Q: The target is a molybdenum metabolism regulator from Campylobacterales, possibly a single domain of it: MKLKSYLSCKTTLYREVRGKVRYYSLALYPTLFNEFLLVREFGGIKNKKPTRIIKEYFSHMEDAVFLFDRISSDKKRKGYSLLH

The starting nanobody, numbered sequentially along the chain rather than by an antibody scheme, is: QVQLQESGGGLVQAGGSLRLSCAASGSIFDIIQRGWYRQAPGKEREFVAAINLDDNVKYADSVKGRFTISRDNAKNTVYLQMNSLKPEDTAVYYCAVLIFIHFLKEYWGQGTQVTVSS

The predicted pose of the binder on its target:
């Protein structure tokens, strides 16, 4: 698994529910301390602040990438998409 | 806008102990990880130890079992207890913190010298 190919690994997915657009962002960062940080942020697109920001740390890049891909796939199955 | 102040370095005989402190001030509420790096003369800066918000810790293999990282949230201070010191531990020790607001940002201390004599 290549660390550099995940340095820009960020995606934002969108879903319209009852006329309102919600977003779900995933970003994966290497840290200075030999860990990998997965940041999940979501909320309404017109709101000034997110509903929640979740930060999770991983010792192994493979585990962080696995969760990134799993969450992205799960959100797409629930009607989220890249198109807004 | 985070300032870091290391203290606790010095000269110690092999087998001895030192405790490093790193006090953080300024915009400290968004700090997500704190830790220590070190740099010996002629070598690249290397990771030593870190602690995250959940108090999970990580150590370099070379210091496991000898060094302990901890923190005091009331004082916004992280500590590195260094036991069983070896001449190979001689280095400038740097405190570092990671902050996340909309992106990762790193702040570094000025460093404190640790010298372990034979």
């Amino acid at each position: 698994m290549k660390l550099k190919s995940y340095l820009s690994c960020k995606t934002t997915l969108y879903r319209e529910v009852r006329g309102k657009v919600r977003y779900y962002s995933l970003a994966l960062y290497p840290t200075l301390f030999n860990e990998f940080l997965l940041v999940r942020e979501f909320g309404g697109i017109k709101n000034k602040k997110p509903t929640r920001i979740i930060k999770e740390y991983f010792s192994h890049m493979e585990d962080a990438v696995f969760l990134f891909d799993r969450i992205s796939s799960d959100k797409k199955r629930k009607g989220y998409s890249l198109l807004h | 806008q985070v300032q870091l102040q290391e203290s606790g370095g010095g000269l110690v005989q092999a087998g001895g102990s030192l405790r490093l402190s790193c006090a953080a001030s300024g915009s400290i509420f968004d700090i997500i990880q704190r830790g220590w790096y070190r740099q010996a003369p002629g070598k690249e800066r290397e990771f030593v130890a870190a602690i995250n918000l959940d108090d999970n810790v990580k150590y370099a293999d070379s210091v496991k079992g000898r060094f302990t990282i901890s923190r005091d949230n009331a004082k916004n201070t992280v500590y590195l207890q260094m036991n069983s010191l070896k001449p190979e531990d001689t280095a400038v020790y740097y405190c570092a913190v990671l902050i996340f607001i909309h992106f990762l940002k790193e702040y570094w201390g000025q460093g404190t010298q640790v010298t372990v004599s034979s």

A: Every structure and outcome here is a computed prediction, and none rests on a binding measurement.

Q: If I introduce L98F/L104F into the starting design, does predicted binding go down?

A: Yes, it drops. Both CDR3 leucines become larger aromatic residues. Neither design has a reliable pose on the target, so contacts cannot explain the drop, and the starting design remains the incumbent, the best so far.

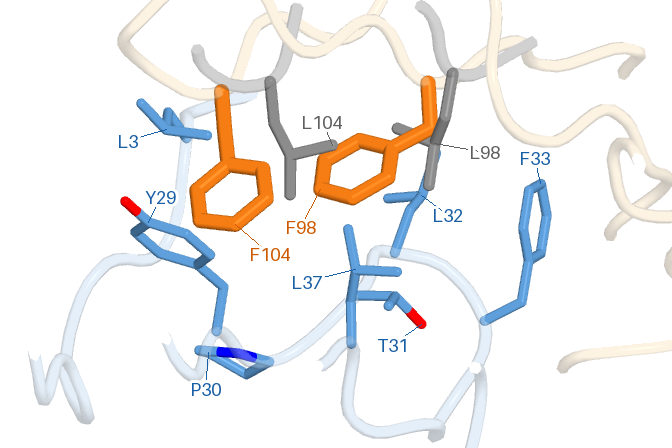
L98F/L104F near target Y29, T31 and L32, with old side chains in gray, new ones in orange and target residues in blue. The close-ups each come from a single predicted structure, whose polar contacts are dashed; some don't hold up in repeat predictions, and the text doesn't count them.

Q: Does the N52W/L104I variant show enhanced predicted affinity over the incumbent?

A: No, diminished. CDR2 trades a small polar residue for a bulky tryptophan, and a CDR3 leucine changes its branching. The pose stays uncertain, and neither mutation can be blamed alone.

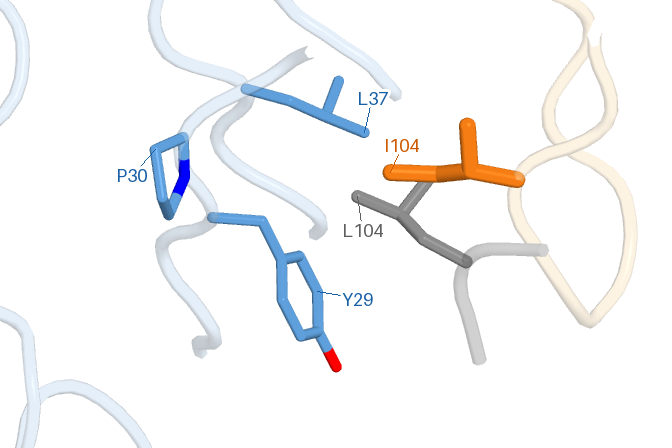
L104I with target Y29, P30 and L37.

Q: Hypothetically, would R34V/L104V make the modelled binding worse or better?

A: Worse. CDR1 loses a positive charge and the CDR3 side chain gets shorter, but there is still no dependable pose to interpret.

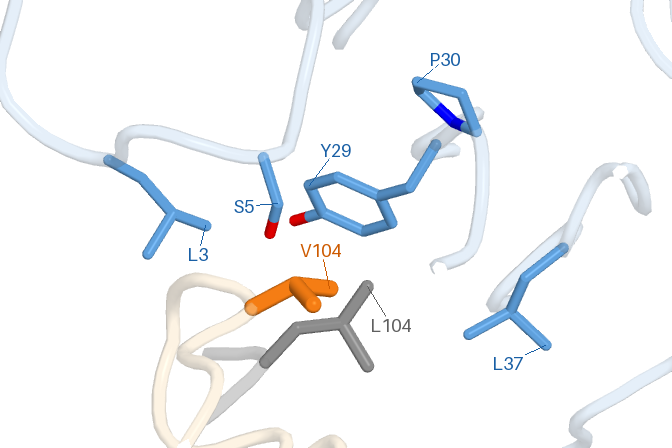
L104V with target Y29, P30 and L37.

Q: Does E106R undermine the incumbent's predicted binding?

A: Yes, it undermines it. This reverses a charge in CDR3. With the binder's placement unresolved before and after, the cause is unclear.

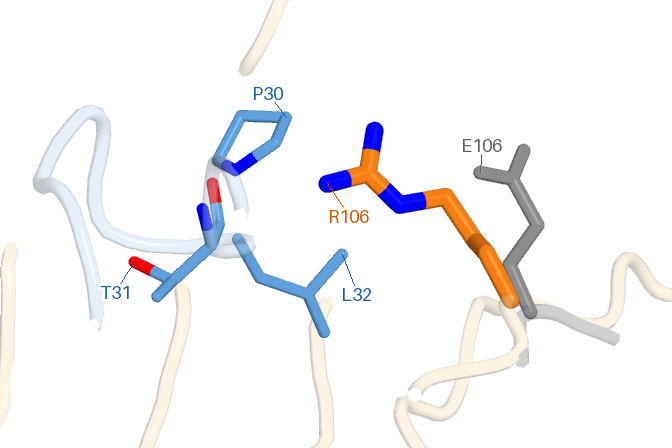
E106R near target P30, T31 and L32, with the old binder laid onto the new pose.

Q: I'm deciding whether to order the L53D variant. Is it expected to bind better or worse than the incumbent?

A: Better; predicted binding improves, and a credible pose appears. In CDR2, the new aspartate forms a salt bridge with target K55 and a hydrogen bond to target Y57. Leucine can do neither, so these polar contacts plausibly help position the binder. The L53D design becomes the incumbent.

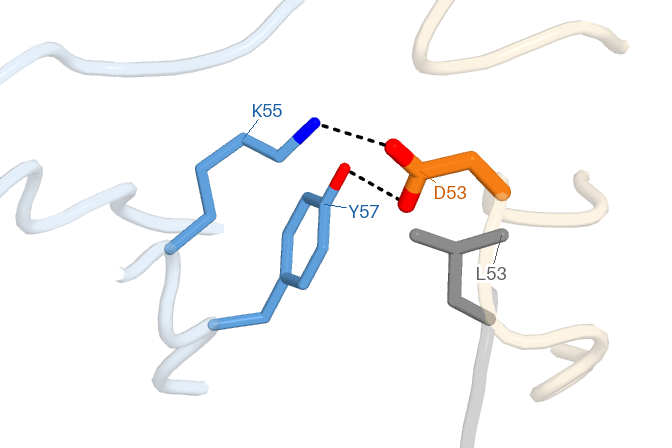
L53D with target K55 and Y57.

Q: With L53D in place, what does E106R do to predicted affinity?

A: It lowers it sharply. In the incumbent, CDR3's E106 rests against target L3 and L32. With arginine, the pose is no longer reliable, which suggests that this arrangement accommodates the longer, positive side chain poorly. The incumbent stays.

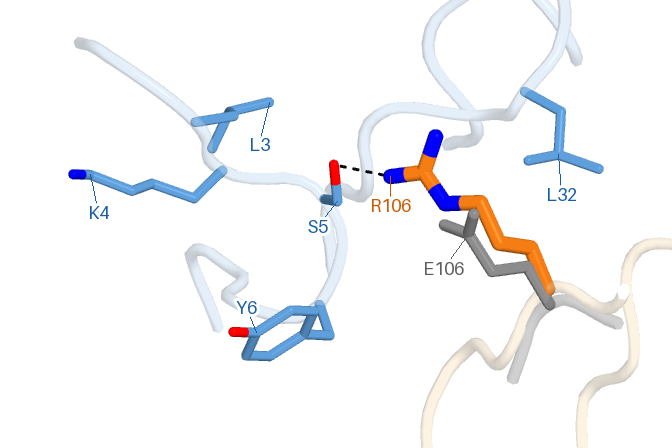
E106R with target L3, K4 and L32.

Q: If I introduce L98R/L104R, does predicted binding go down?

A: Yes, steeply. In CDR3, L98 lies against target T31 and L32, and L104 against target Y29. With both as arginines, the binder has no clear placement. Putting charge on these largely nonpolar contacts is probably costly, though the trial does not separate the two positions.

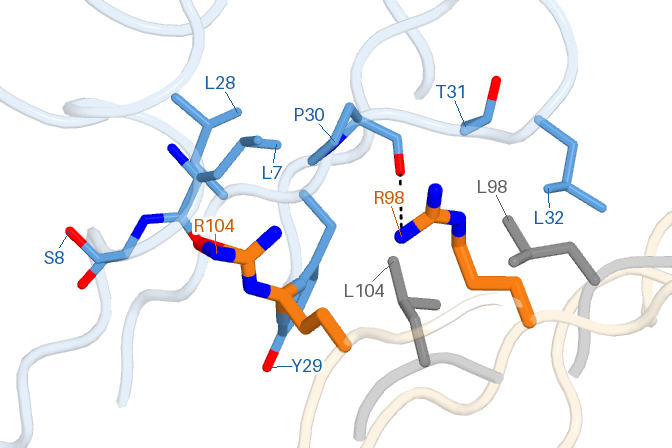
L98R/L104R with target Y29, T31 and L32.

Q: Does N56R/E106R show enhanced predicted affinity over the incumbent?

A: Yes, enhanced, and the pose shifts. CDR2's N56 has no consistent target contact, whereas R56 lies along target F33 and forms a salt bridge with target E35. R106 gives up the glutamate's contact with target L3, keeps target L32 and hydrogen-bonds to the backbone of target T31.

Elsewhere, binder Q33 and A50 come against target L32, and framework Y37 gains a hydrogen bond to target N34. Binder Q33 leaves target T31, and binder I32 loses its backbone hydrogen bond to target Y57.

E106R alone does badly on this same background, so N56R makes the difference, perhaps by favoring a pose that suits R106. Whether N56R would help alone is unknown. Both are carried forward.

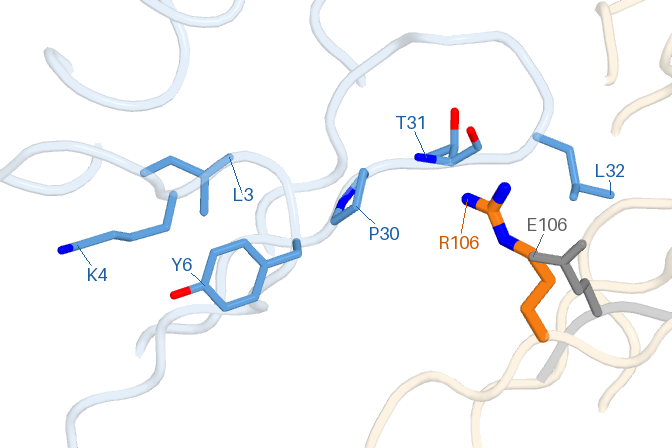
E106R with target P30, T31 and L32.

Q: Hypothetically, would D54E/H102G/L104V make the modelled binding worse or better?

A: Better. In CDR2, neither D54 nor E54 holds a lasting target contact. In CDR3, H102 grazes target K10 and Y29, while G102 only brushes target E41. V104 keeps the leucine's contact with target Y29.

These small differences do not explain the gain. Glycine might let the loop settle more easily, but no mutation is isolated. All three enter the incumbent.

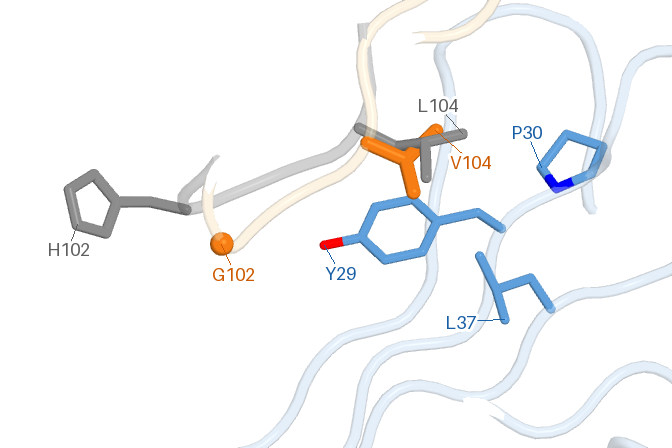
H102G and L104V near target Y29, P30 and L37.

Q: Does I32Y undermine what the incumbent is predicted to do well?

A: Yes, badly. CDR1's I32 only skims target L37, K55 and Y57, while tyrosine sits firmly against L37 and K55. Binder Q33 also gains contact with target T31, and binder D53 regains its salt bridge with target K55.

However, framework Y37 and F47 both lose target N34, and CDR3's F100 loses target V39. The larger ring seems to improve its own contacts at the expense of the wider fit. The incumbent keeps I32.

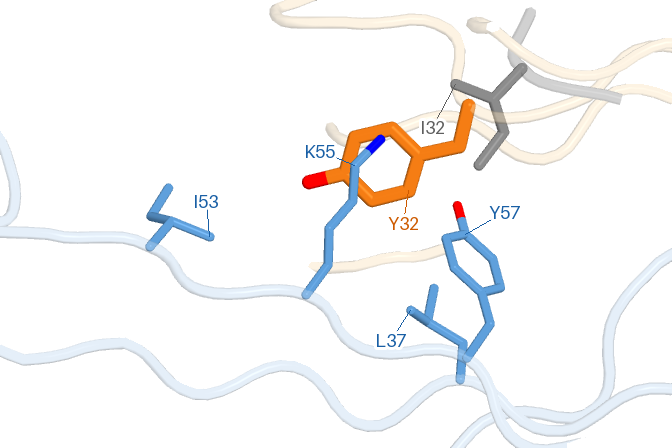
I32Y with target L37, K55 and Y57.

Q: Before I order R34W/I51L/N52I, is it expected to bind better or worse than the incumbent?

A: Much worse. In the incumbent, CDR1's R34 lightly touches target L32. In CDR2, I51 is just within reach of target F33, and N52 rests against that ring. The variant has no trustworthy pose. Added bulk or lost polarity could be responsible, but the three mutations cannot be disentangled.

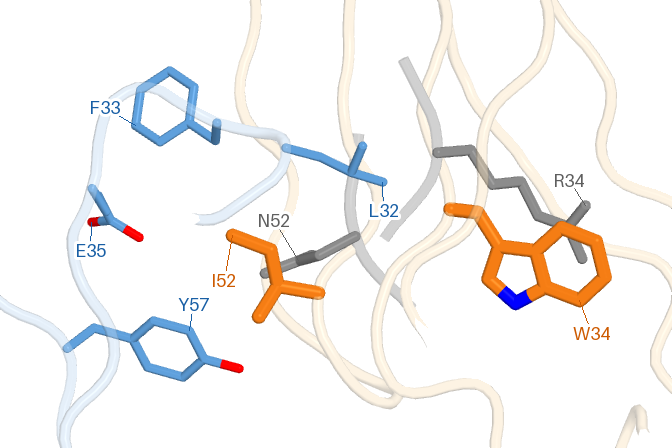
R34W and N52I near target L32, F33 and E35.

Q: What does R34M do to predicted affinity?

A: It lowers it greatly. Methionine makes the same slight contact with target L32 as arginine, so the contacts do not explain the loss. The charged end of R34 may help support the binder's own loops, but that is an inference.

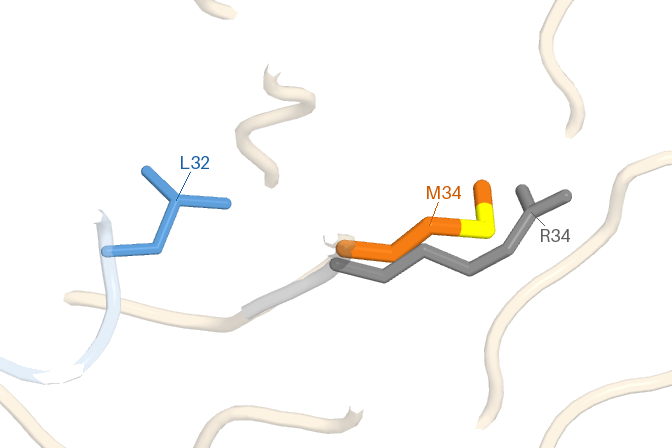
R34M with target L32.

Q: If I introduce I32Y/F103L, does predicted binding go down?

A: Yes, a long way. CDR3 position 103 only grazes target Y29 with either side chain. Binder Y32 again presses against target L37 and K55, and binder Q33 gains target T31. Again, binder Y37 and F47 lose target N34, and binder F100 loses target V39. This resembles I32Y alone, and F103L does not rescue it.

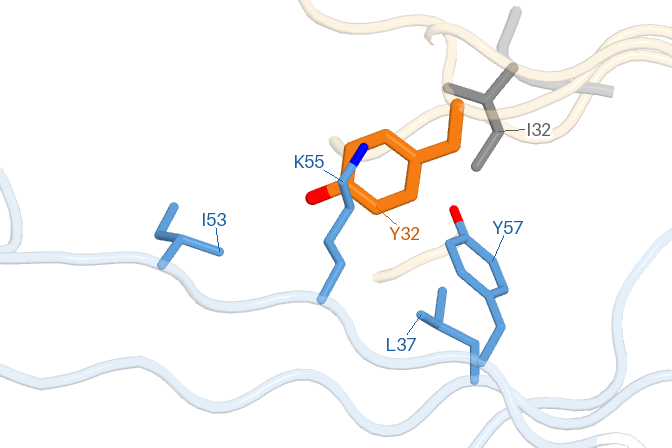
I32Y with target L37, I53, K55 and Y57.

Q: Does L98Y show enhanced predicted affinity over the incumbent?

A: No, greatly diminished. CDR3's L98 fits against target T31 and L32, and with tyrosine no convincing pose remains. The earlier phenylalanine and arginine variants also lose, although alongside other mutations. Together they suggest that this spot suits a medium-sized aliphatic side chain.

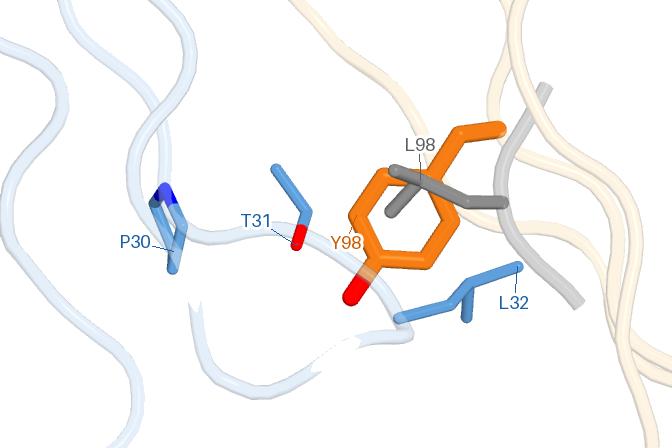
L98Y with target P30, T31 and L32.

Q: Hypothetically, would I32Y/R34M make the modelled binding worse or better?

A: Far worse. In CDR1, Y32 contacts target L37 and K55 and adds a backbone hydrogen bond to target Y57, while M34 still skims target L32. Binder F47 gains target F33, binder N52 gains target Y57, and binder D53 pairs with target K55.

Against that, binder Q33 loses target F33, and binder Y37 and F47 lose target N34. Each mutation is harmful alone, and the new contacts apparently fail to compensate.

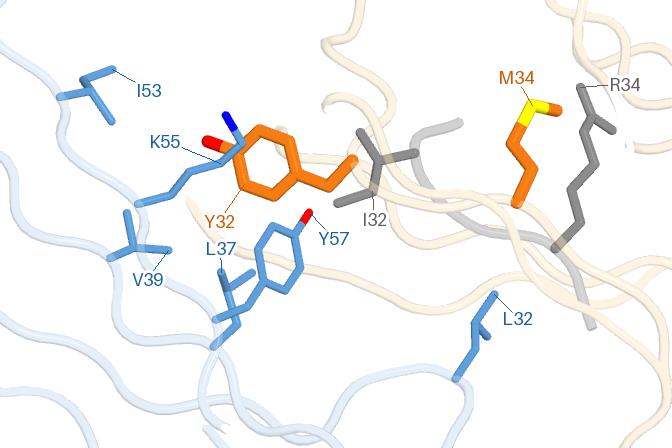
I32Y/R34M with target L32, L37, K55 and Y57.

Q: Does A96E undermine the incumbent's predicted binding?

A: Yes, severely. A96, at the base of CDR3, touches target L32. Glutamate keeps that contact but puts a larger, charged group beside the leucine. Framework Y37 loses its hydrogen bonds to the target's L32 backbone and N34, and framework F47 loses N34 too. Binder Y37 picks up target K4 and binder R106 picks up target P30, but the glutamate probably spoils the close fit around target L32.

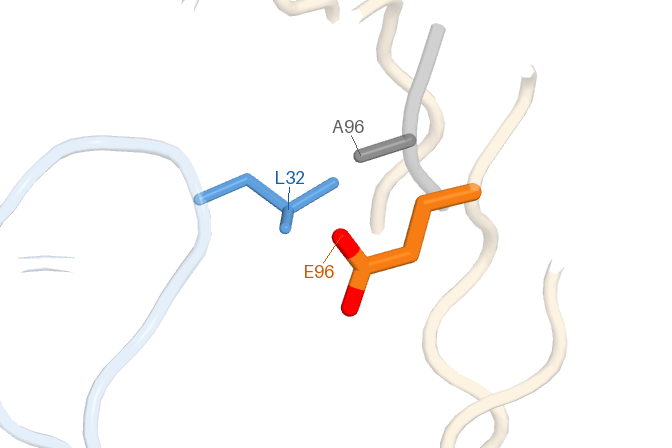
A96E with target L32.

Q: If I'm considering I32Y/F103L/K105R, is it expected to bind better or worse than the incumbent?

A: Much worse. Binder Y32 once more lies against target L37 and K55. In CDR3, L103 only brushes target Y29, and position 105 has no stable target contact as lysine or arginine. This time the losses fall on binder F100, which leaves target V39 and K55. The displaced contacts vary among the I32Y variants, but each seems to pay for the tyrosine elsewhere.

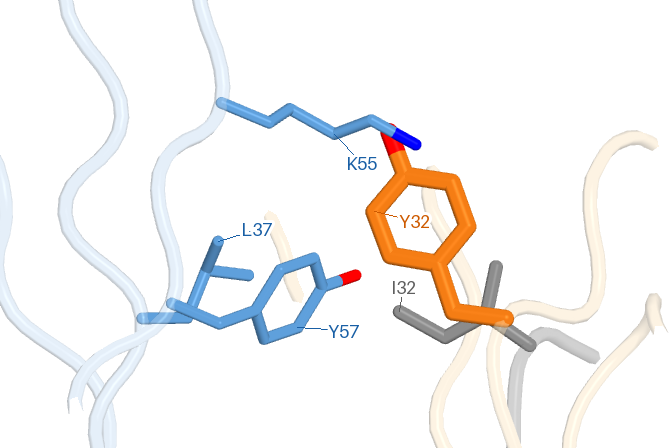
I32Y with target L37, K55 and Y57.

Q: Which design comes out best overall?

A: The one carrying L53D/D54E/N56R/H102G/L104V/E106R. It is predicted to bind far better than the start, with moderate confidence in the modelled interface. Its sequence is: QVQLQESGGGLVQAGGSLRLSCAASGSIFDIIQRGWYRQAPGKEREFVAAINDEDRVKYADSVKGRFTISRDNAKNTVYLQMNSLKPEDTAVYYCAVLIFIGFVKRYWGQGTQVTVSS

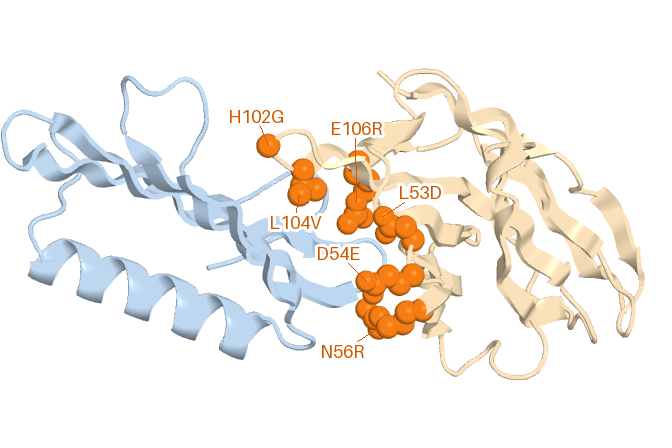
The final complex, with the target in pale blue, the binder in pale orange and side chains that differ from the start as orange spheres.

Q: What does this target want from a binder?

A: The predictions favor a close fit around the target's L32 and F33 loop. Binder A50, A96 and L98 supply small or medium nonpolar side chains around L32, while binder A50, N52, R56 and K58 lie against F33. Polar groups meet the exposed backbone: binder Q33 and Y37 bond to target L32, binder K58 to target F33, and binder R106 to target P30 and T31. Framework Y37 and F47 also hold target N34.

On the neighboring strands, the models favor a long positive side chain at binder 56 for target E35, an aromatic at binder 100 across target V39, I53 and K55, and an aliphatic at binder 104 against target Y29. Aspartate at binder 53 helps establish a pose, although its salt bridge is not a steady part of the final interface.

The predictions argue against tyrosine at binder 32 or 98, glutamate at 96, replacing binder R34, and using R106 without R56. A tighter contact at one position is a poor trade when it loosens the binder's hold on target N34 or V39.